# Two Helices Against a Deinococcus O-Methyltransferase

The target is an O-methyltransferase from Deinococcus, shown here as a sequence that may be only one of its domains.

Target sequence: MTEETLLALDSYIQKHYAHEDRVLREILSRSEAAGLRNIQLSPAQAKLLHLLVKVHGAKRILEVGTLGGYSGTWLARALPEDGKLITLEIDPHAAQVARENFAAAGLSEKVQLIEGDAIQTMKGLLGQGTFDFVFIDGHKSQYPEYYEFTMRMVRPGSLIVLDNVVQQGKVLDSSLRDIHHRKVRELNAFIGVDPRVEAIMVPTFTAKGLDGFLVVRVK

Starting binder, a 64-residue minibinder: MSEETAQKISEEISDLFLPYLEEIDELLEESDDDDDDDDLEDKAEELFKAFIGKVMRVVYDHEQ

A model of the two together, with the target as the first chain:
Amino acid sequence: MTEETLLALDSYIQKHYAHEDRVLREILSRSEAAGLRNIQLSPAQAKLLHLLVKVHGAKRILEVGTLGGYSGTWLARALPEDGKLITLEIDPHAAQVARENFAAAGLSEKVQLIEGDAIQTMKGLLGQGTFDFVFIDGHKSQYPEYYEFTMRMVRPGSLIVLDNVVQQGKVLDSSLRDIHHRKVRELNAFIGVDPRVEAIMVPTFTAKGLDGFLVVRVK
Amino acid sequence: MSEETAQKISEEISDLFLPYLEEIDELLEESDDDDDDDDLEDKAEELFKAFIGKVMRVVYDHEQ
Repeated sequence: MTEETLLALDSYIQKHYAHEDRVLREILSRSEAAGLRNIQLSPAQAKLLHLLVKVHGAKRILEVGTLGGYSGTWLARALPEDGKLITLEIDPHAAQVARENFAAAGLSEKVQLIEGDAIQTMKGLLGQGTFDFVFIDGHKSQYPEYYEFTMRMVRPGSLIVLDNVVQQGKVLDSSLRDIHHRKVRELNAFIGVDPRVEAIMVPTFTAKGLDGFLVVRVK
Repeated sequence: MSEETAQKISEEISDLFLPYLEEIDELLEESDDDDDDDDLEDKAEELFKAFIGKVMRVVYDHEQ
């Protein structure tokens, strides 16, 4: 299957199943105008997370990595009326843009953005209740720590989704020793045999290339 | 299994992961770029197996 065909398929999926309304398009345009990097989920990826939240019935979501709030908006829109999203962002500029985007989307009452280092914030969240759904999309070198703290804040039936676990196939290359690739590869291997969970890796191909989600259910 | 027991198992397993990652970091930091990649992979696999053995021991001990 050619790259051209995969890109056309991604567009077809967006057209039929992952429609971006005016609010979502404005989040993207404001984020671009503010100079944020264009590294958010594709609409297809975001719609999958949205549906997973709805099927799970999650009421309390943790997101590691807010950026401009695109994925956060898809997640928050899947919440019930009394549902809450806590989303973590280290960059003060991105955090400010995301707050504005959430407000413009009418989501200020559902979304709590906490600015700062994700590990320090997660330490502060310990003992303050569990999360039904966790989306991890922060710094790849810290994925093992994000997972460790997440496992202390979930319950049986919780869902954890990690983005960027395929890295264009580089996870297959054990000779890549840099911390960005190695930590994700180590975590992938552990999750595959971690007796606390059951998991599956779901490859994704979008305009941004080959990657994937690791979808993890807490036993 | 009770929720209390499951939580304790989870906490004990969480406490094993970071030390294992430190062992892998030390292995790679002490190796020379000229080291045989197969030998490093064998040593890393031994560390992983030992780590998983500890993880499974936690589960086994709580199930007895």

Nothing here was measured in a laboratory: the structures, and every effect on binding, are computational predictions.

## Helix 1, helix 2 and the loop between them

Round 1: What happens when the binder takes L21I in helix 1, S31G in the loop and V55M in helix 2?

Result: The trio is predicted to be harmful, so the baseline remains the starting design. Binder L21 packs against the target's P144 and E186, while I21 keeps only P144. G31 loses a marginal contact with target R177. M55 reaches F190, V193 and D194 as well as P195, but neighboring I52 loses its packing on F190. One possible reason is that the longer methionine competes with I52 for that surface.

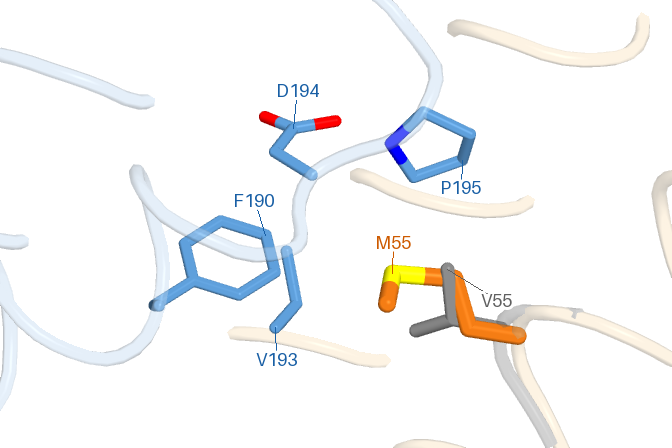
Binder substitution V55M beside target residues F190, V193, D194 and P195, with the old side chain in gray, the new one in orange and the target in blue. Dashes in these pictures mark polar contacts in a single prediction; the description keeps to bonds found in a majority of the models.

Round 2: How does the baseline respond to I24A and L28Y in helix 1, together with E41Q in helix 2?

Result: This set is predicted to be beneficial, and all three substitutions enter the baseline. L28 packs on target R182; Y28 covers both R177 and R182. A24 stays at the edge of R182 and E186, much as I24 does. Q41 gives up E41's hydrogen bond to target S174, so not every change adds a contact. The broader tyrosine packing may help, though the round does not isolate it.

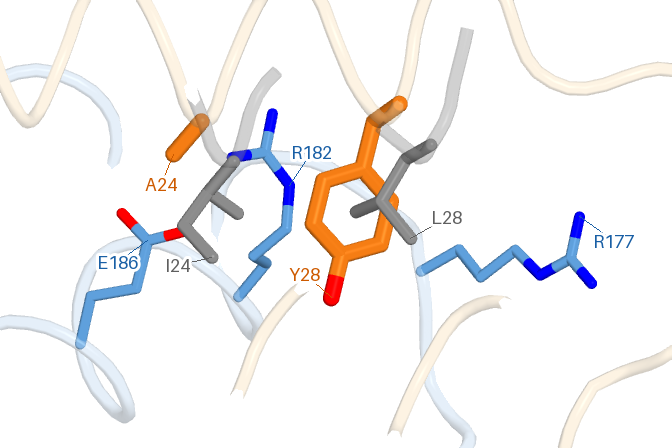
Binder substitutions L28Y and I24A near target residues R177, R182 and E186.

## Along helix 1

Round 3: What do S10A, Y20M and A24G do, all in helix 1?

Result: They are predicted to be damaging by a wide margin, and the baseline is unchanged. Before the round, S10 makes both backbone and side-chain hydrogen bonds to target R196, while Y20 and A24 sit only marginally against the target. Afterward the model cannot place the binder with confidence, so there are no new contacts to interpret. Alanine has no hydroxyl to replace the serine's side-chain bond, a likely part of the loss, but the other two substitutions could also contribute.

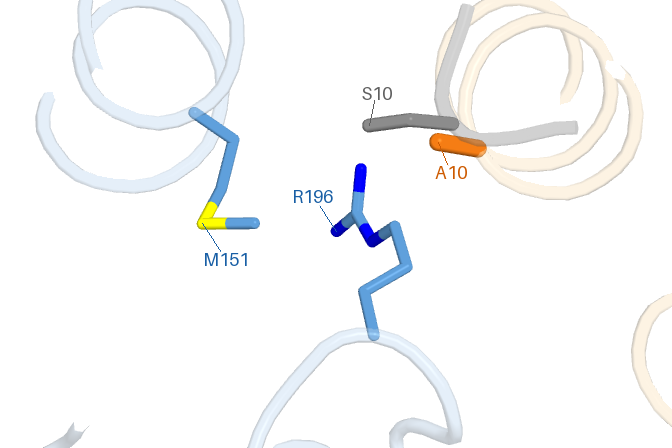
Binder substitution S10A near target residues M151 and R196.

Round 4: What if helix 1 takes I9M and A24L while the loop takes S31A?

Result: The combination outperforms the baseline in silico, and all three substitutions carry forward. L24 packs on target E186, where A24 has only a marginal contact. Position 9 has no steady target contact before or after, and A31 stays at the fringe of R177. Elsewhere, binder D35 gains a backbone hydrogen bond to R177, while I13 loses its packing on P195. The larger leucine may contribute, but the contacts do not settle the credit.

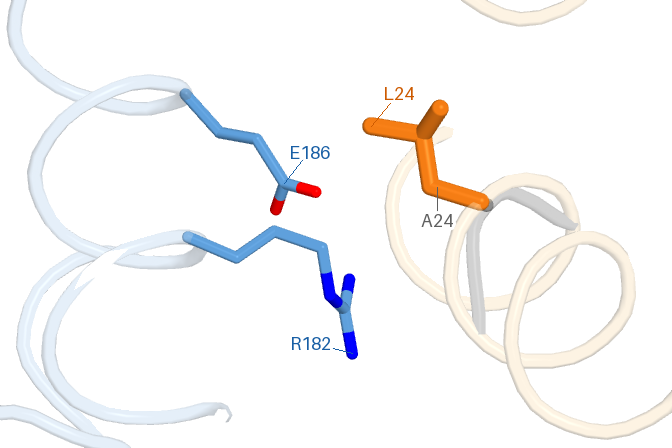
Binder substitution A24L near target residues R182 and E186.

## The aromatic positions near F190

Round 5: How does the design fare with F17E and L24F in helix 1 and F51Y in helix 2?

Result: It is predicted to be far worse, and the baseline stands. F17 packs on the target's P144, E148, L187 and F190, and F51 also packs on F190. With the three substitutions, no binding arrangement is predicted confidently. A negative glutamate is probably a poor replacement for F17 among nonpolar residues and beside the equally negative E148. The effects of F24 and Y51 cannot be separated from it.

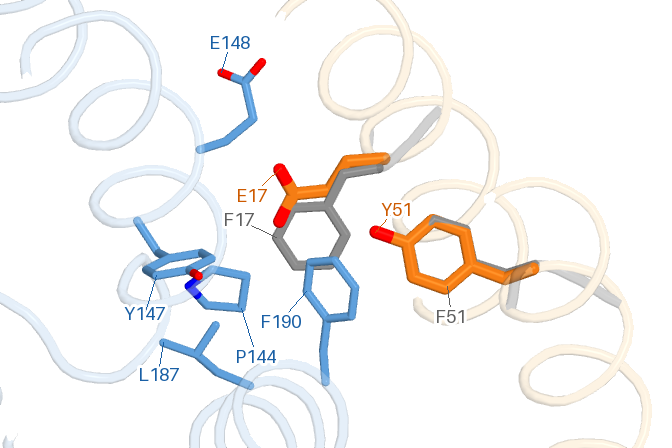
Binder substitutions F17E and F51Y, laid onto the earlier design's pose, near target residues P144, Y147, E148, L187 and F190.

Round 6: What follows from L18Y in helix 1, D32E in the loop and F48P in helix 2?

Result: Binding is predicted to diminish sharply, leaving the baseline as it was. Y18 still packs on target E148, as L18 does. E32 loses D32's backbone hydrogen bond to R177, and P48 loses F48's packing on A189 and F190. Binder D37 and Q41 also lose their polar contacts with R177 and S174. Proline tends to disrupt helices, which may explain some of this wider loss.

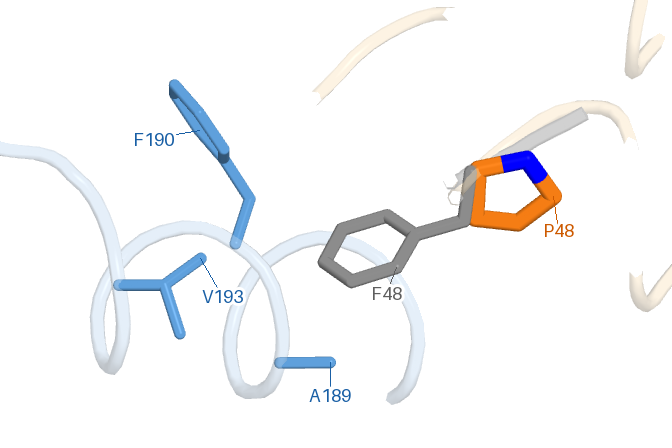
Binder substitution F48P near target residues A189, F190 and V193.

## The charged patch: R177, R182 and E186

Round 7: What is the effect of L24Y in helix 1 with A31K in the loop?

Result: The pair is predicted to be strongly deleterious, and neither substitution is kept. Y24 actually touches more of the target than L24, packing on R182 and K183 as well as E186. K31, however, loses the slight contact A31 has with R177, and D35's backbone hydrogen bond to R177 disappears too. Lysine and arginine are both positive, so repulsion is a plausible factor. The added tyrosine contacts do not explain the drop.

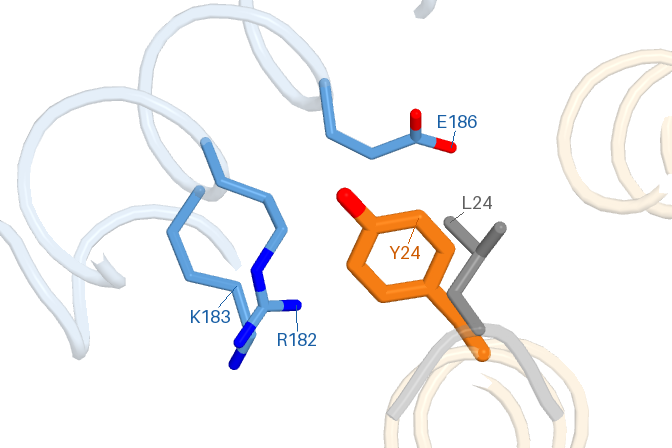
Binder substitution L24Y near target residues R182, K183 and E186.

Round 8: Can the binder take Y28Q in helix 1 alongside L40E and Q41H in helix 2?

Result: It underperforms the baseline in silico by a large margin, so all three are dropped. Q28 exchanges Y28's packing on R177 and R182 for a hydrogen bond to R182. E40 replaces L40's packing on R177 with a salt bridge, while H41 loses Q41's contacts with S174. The new polar contacts apparently do not make up for what is lost, perhaps because glutamine lacks tyrosine's broad aromatic surface.

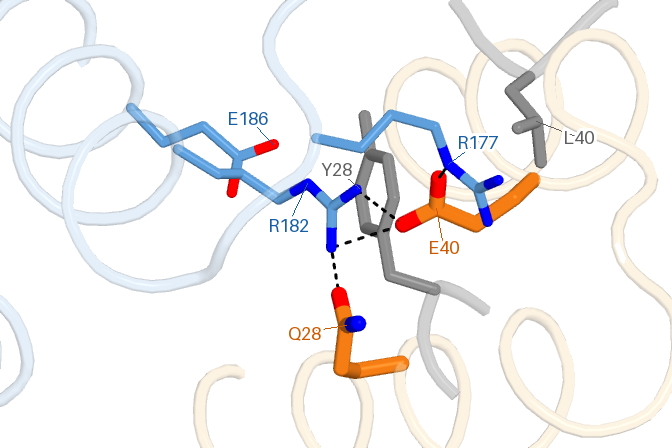
Binder substitutions Y28Q and L40E near target residues R177, R182 and E186.

## Both ends of helix 1

Round 9: What do S14Y, F17V and L18F do to this helix?

Result: They are predicted to be severely damaging, and the baseline does not move. S14 packs on target E148 and hydrogen-bonds to R196; Y14 instead packs on F149 and R152. V17 keeps E148 but loses P144, L187 and F190, while F18 shifts from E148 to E145. S10's backbone bond to R196 and D15's salt bridge with R152 also vanish. Tyrosine's bulk and valine's smaller surface both offer plausible explanations.

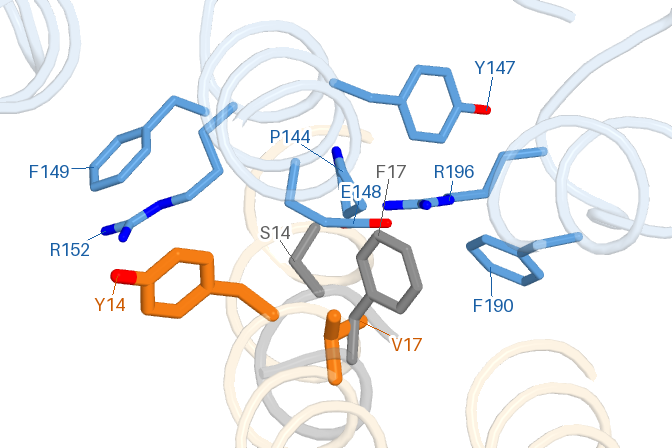
Binder substitutions S14Y and F17V near target residues P144, Y147, E148, F149, R152, F190 and R196.

Round 10: What if Y28E in helix 1 is paired with Q41D in helix 2?

Result: The pair is predicted to be much worse than the baseline, which is retained. E28 forms a salt bridge with target R177 and still packs on R182, but no longer packs on R177 as Y28 does. D41 keeps the hydrogen bond to S174 without Q41's packing. S14 and L18 lose contact with E148. Opposite charge alone seems not to replace the aromatic side chain, though D41 may share the blame.

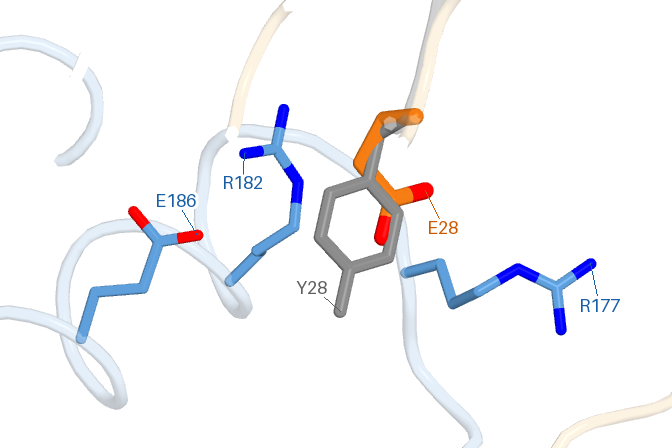
Binder substitution Y28E near target residues R177, R182 and E186.

Round 11: How does helix 1 handle S10Y, L24E and Y28W together?

Result: The trio is predicted to be highly harmful, so the baseline holds. Y10 keeps the backbone hydrogen bond to R196, packs on that residue and bonds to the backbone of target K219, but S10's side-chain bond is gone. W28 packs on R177 and R182 just as Y28 does. E24 gains a salt bridge with R182 yet lies close to E186, also negative. That repulsion may matter, but the round does not isolate it.

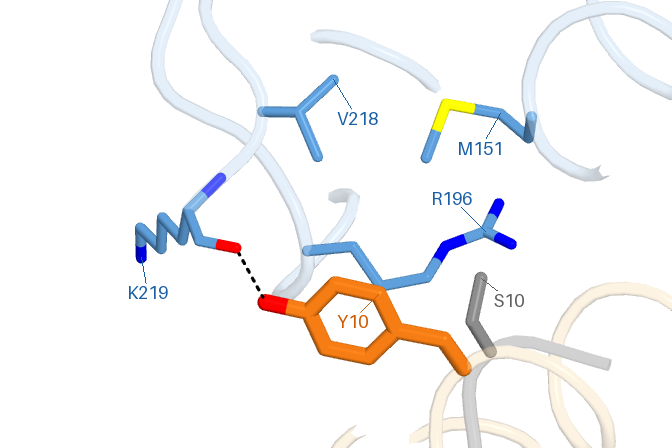
Binder substitution S10Y near target residues M151, R196, V218 and K219.

## Where the helices meet E148 and P195

Round 12: What do S14T in helix 1 and V55F in helix 2 change?

Result: Together they are predicted to diminish binding greatly, and neither is adopted. T14 hydrogen-bonds to target E148 and R152 but loses S14's bond to R196. F55 spreads from P195 onto F190, D194 and R196. Meanwhile S10 loses both of its bonds to R196, and D15 its salt bridge with R152. The extra bulk at both positions may disturb this region, even though each new side chain finds contacts.

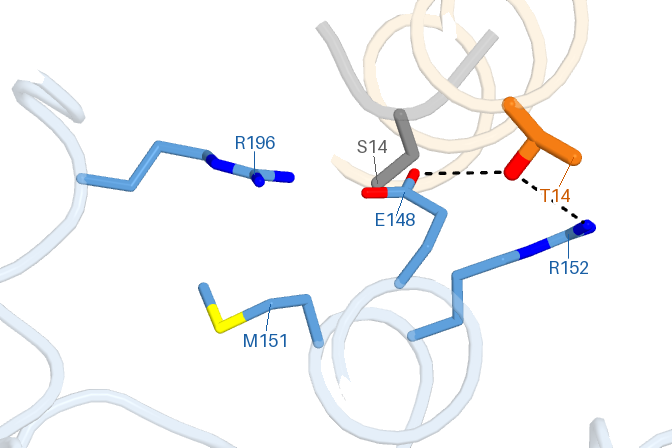
Binder substitution S14T near target residues E148, M151, R152 and R196.

## The middle of the interface

Round 13: What is the outcome of L21F in helix 1 with D37R and L40A in helix 2?

Result: A large loss is predicted, and the baseline stays in place. F21 adds packing on target E186 to L21's contact with P144. R37 replaces a salt bridge to R177 with two positive charges near each other, and A40 loses L40's packing on the same arginine. The charge reversal is a likely problem, although the substitutions are not tested separately.

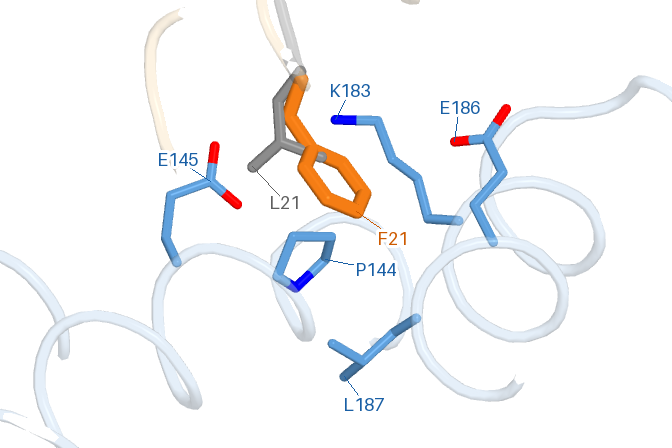
Binder substitution L21F near target residues P144, E145, K183, E186 and L187.

Round 14: What happens with P19A and L21V in helix 1 and A44H in helix 2?

Result: The set is predicted to be advantageous, and the baseline absorbs all three. H44 packs on and hydrogen-bonds to target E186, which A44 does not touch. V21 keeps P144 and adds K183; position 19 has no steady target contact either way. There are losses too, including F48's packing on F190 and D35's backbone bond to R177. Histidine's polar ring may help beside E186, but V21 and A19 could also matter.

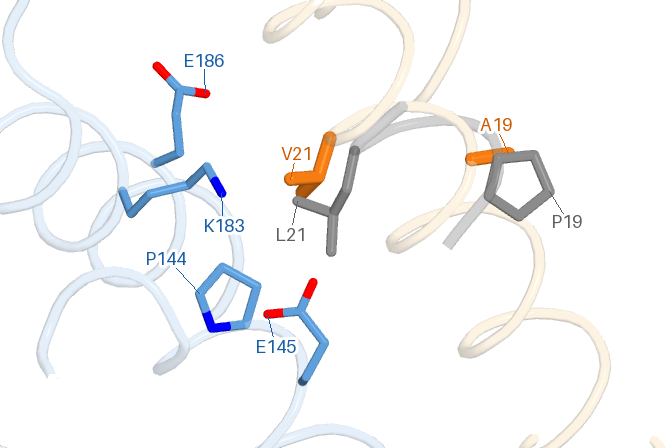
Binder substitutions L21V and P19A near target residues P144, E145, K183 and E186.

Round 15: How does the design respond to A6R and L24A, both in helix 1?

Result: The pair is predicted to boost binding, and both substitutions join the baseline. R6 packs on target P156, where A6 has no steady contact. A24 gives up L24's packing on E186, leaving only marginal contacts there. Binder Y20 now packs on E186 but loses its hydrogen bond to it, and D35's backbone bond to R177 returns. The longer arginine side chain may add useful reach; the effect of shortening position 24 remains unresolved.

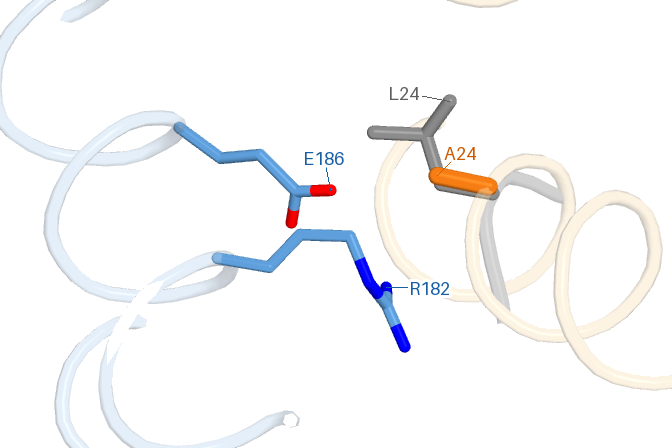
Binder substitution L24A near target residues R182 and E186.

## Helix 2 at F190, then helix 1 at E186

Round 16: Does the interface accept L18Q in helix 1 with F48Y and I52V in helix 2?

Result: No; the trio is predicted to be far worse, and the baseline is untouched. Q18 loses L18's packing on P144, E145 and E148. Y48 still packs on A189 and hydrogen-bonds to its backbone, but loses F190. V52 loses I52's contact with F190 and only grazes V193. All three changes reduce nonpolar character or size, a plausible common cause.

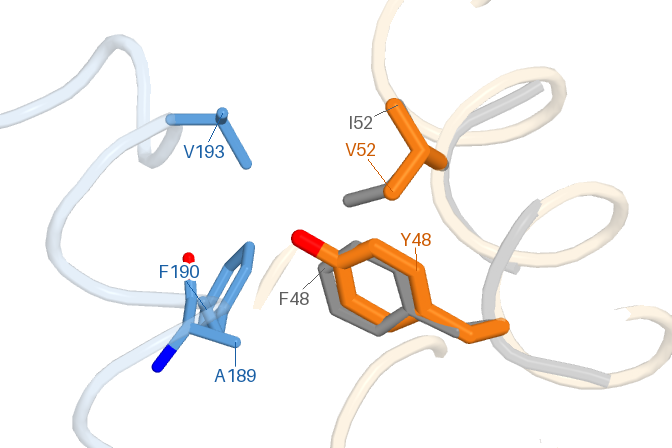
Binder substitutions F48Y and I52V near target residues A189, F190 and V193.

Round 17: What do K8Q and Y20F do in helix 1?

Result: They are predicted to be neutral, so the baseline stays as it was. Position 8 has no steady target contact before or after. F20 packs on target E186, as Y20 does, suggesting that the tyrosine's hydroxyl is not needed here.

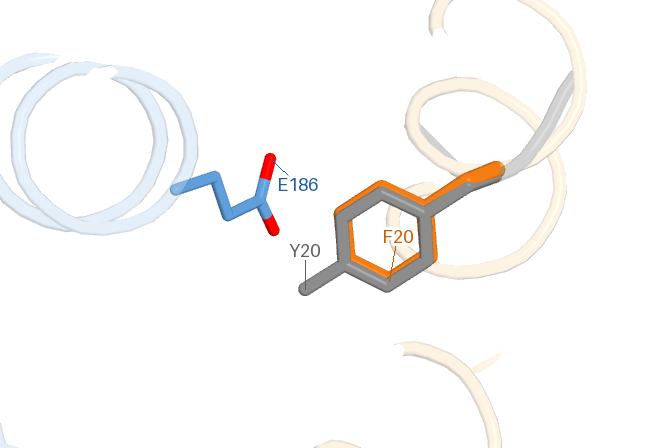
Binder substitution Y20F near target residue E186.

The overall best is therefore the baseline set in round 15, predicted to be far better than the starting design.

Best design: MSEETRQKMSEEISDLFLAYVEEADELYEEADDDDDDDDLQDKHEELFKAFIGKVMRVVYDHEQ

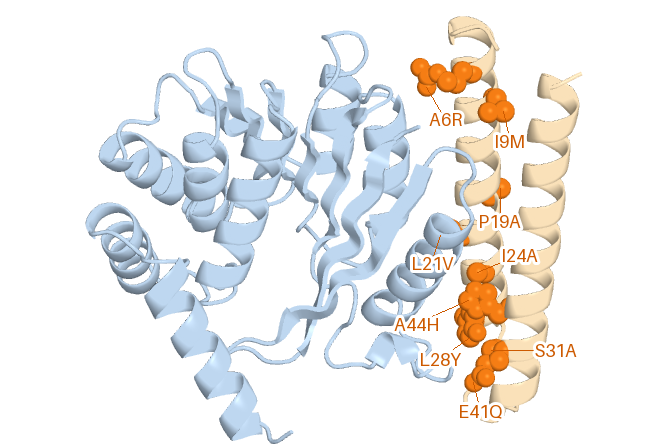
The complete complex, with the target in pale blue, the binder in pale orange and side chains that differ from the start as orange spheres.

## What this target wants from a binder

The predictions favor a nonpolar core: binder F17 and L18 on helix 1, with F48, F51 and I52 on helix 2, facing a surface that includes target P144, L187, A189, F190 and V193. Charged, polar, smaller or helix-breaking replacements here appear only in losing rounds, always in company. V55 and V59 cover P195; larger side chains at 55 gain contacts without a winning round.

Near target R196, small serines at 10 and 14 are favored for their hydrogen bonds. Around R177 and R182, the predictions favor an aromatic Y28 flanked by acidic D25 and D37. Swapping Y28 for a polar or charged residue is best avoided, while W28 remains unresolved because it was tried only alongside other changes. Positive charge near R177 also looks risky.

At target E186, H44 and an aromatic residue at 20 fit the favored pattern. Position 24 is less clear: both alanine and leucine occur in improved designs, whereas glycine, phenylalanine, tyrosine and glutamate appear only in losing combinations. The broader lesson is that a new contact does not guarantee a better prediction, especially if neighboring contacts disappear.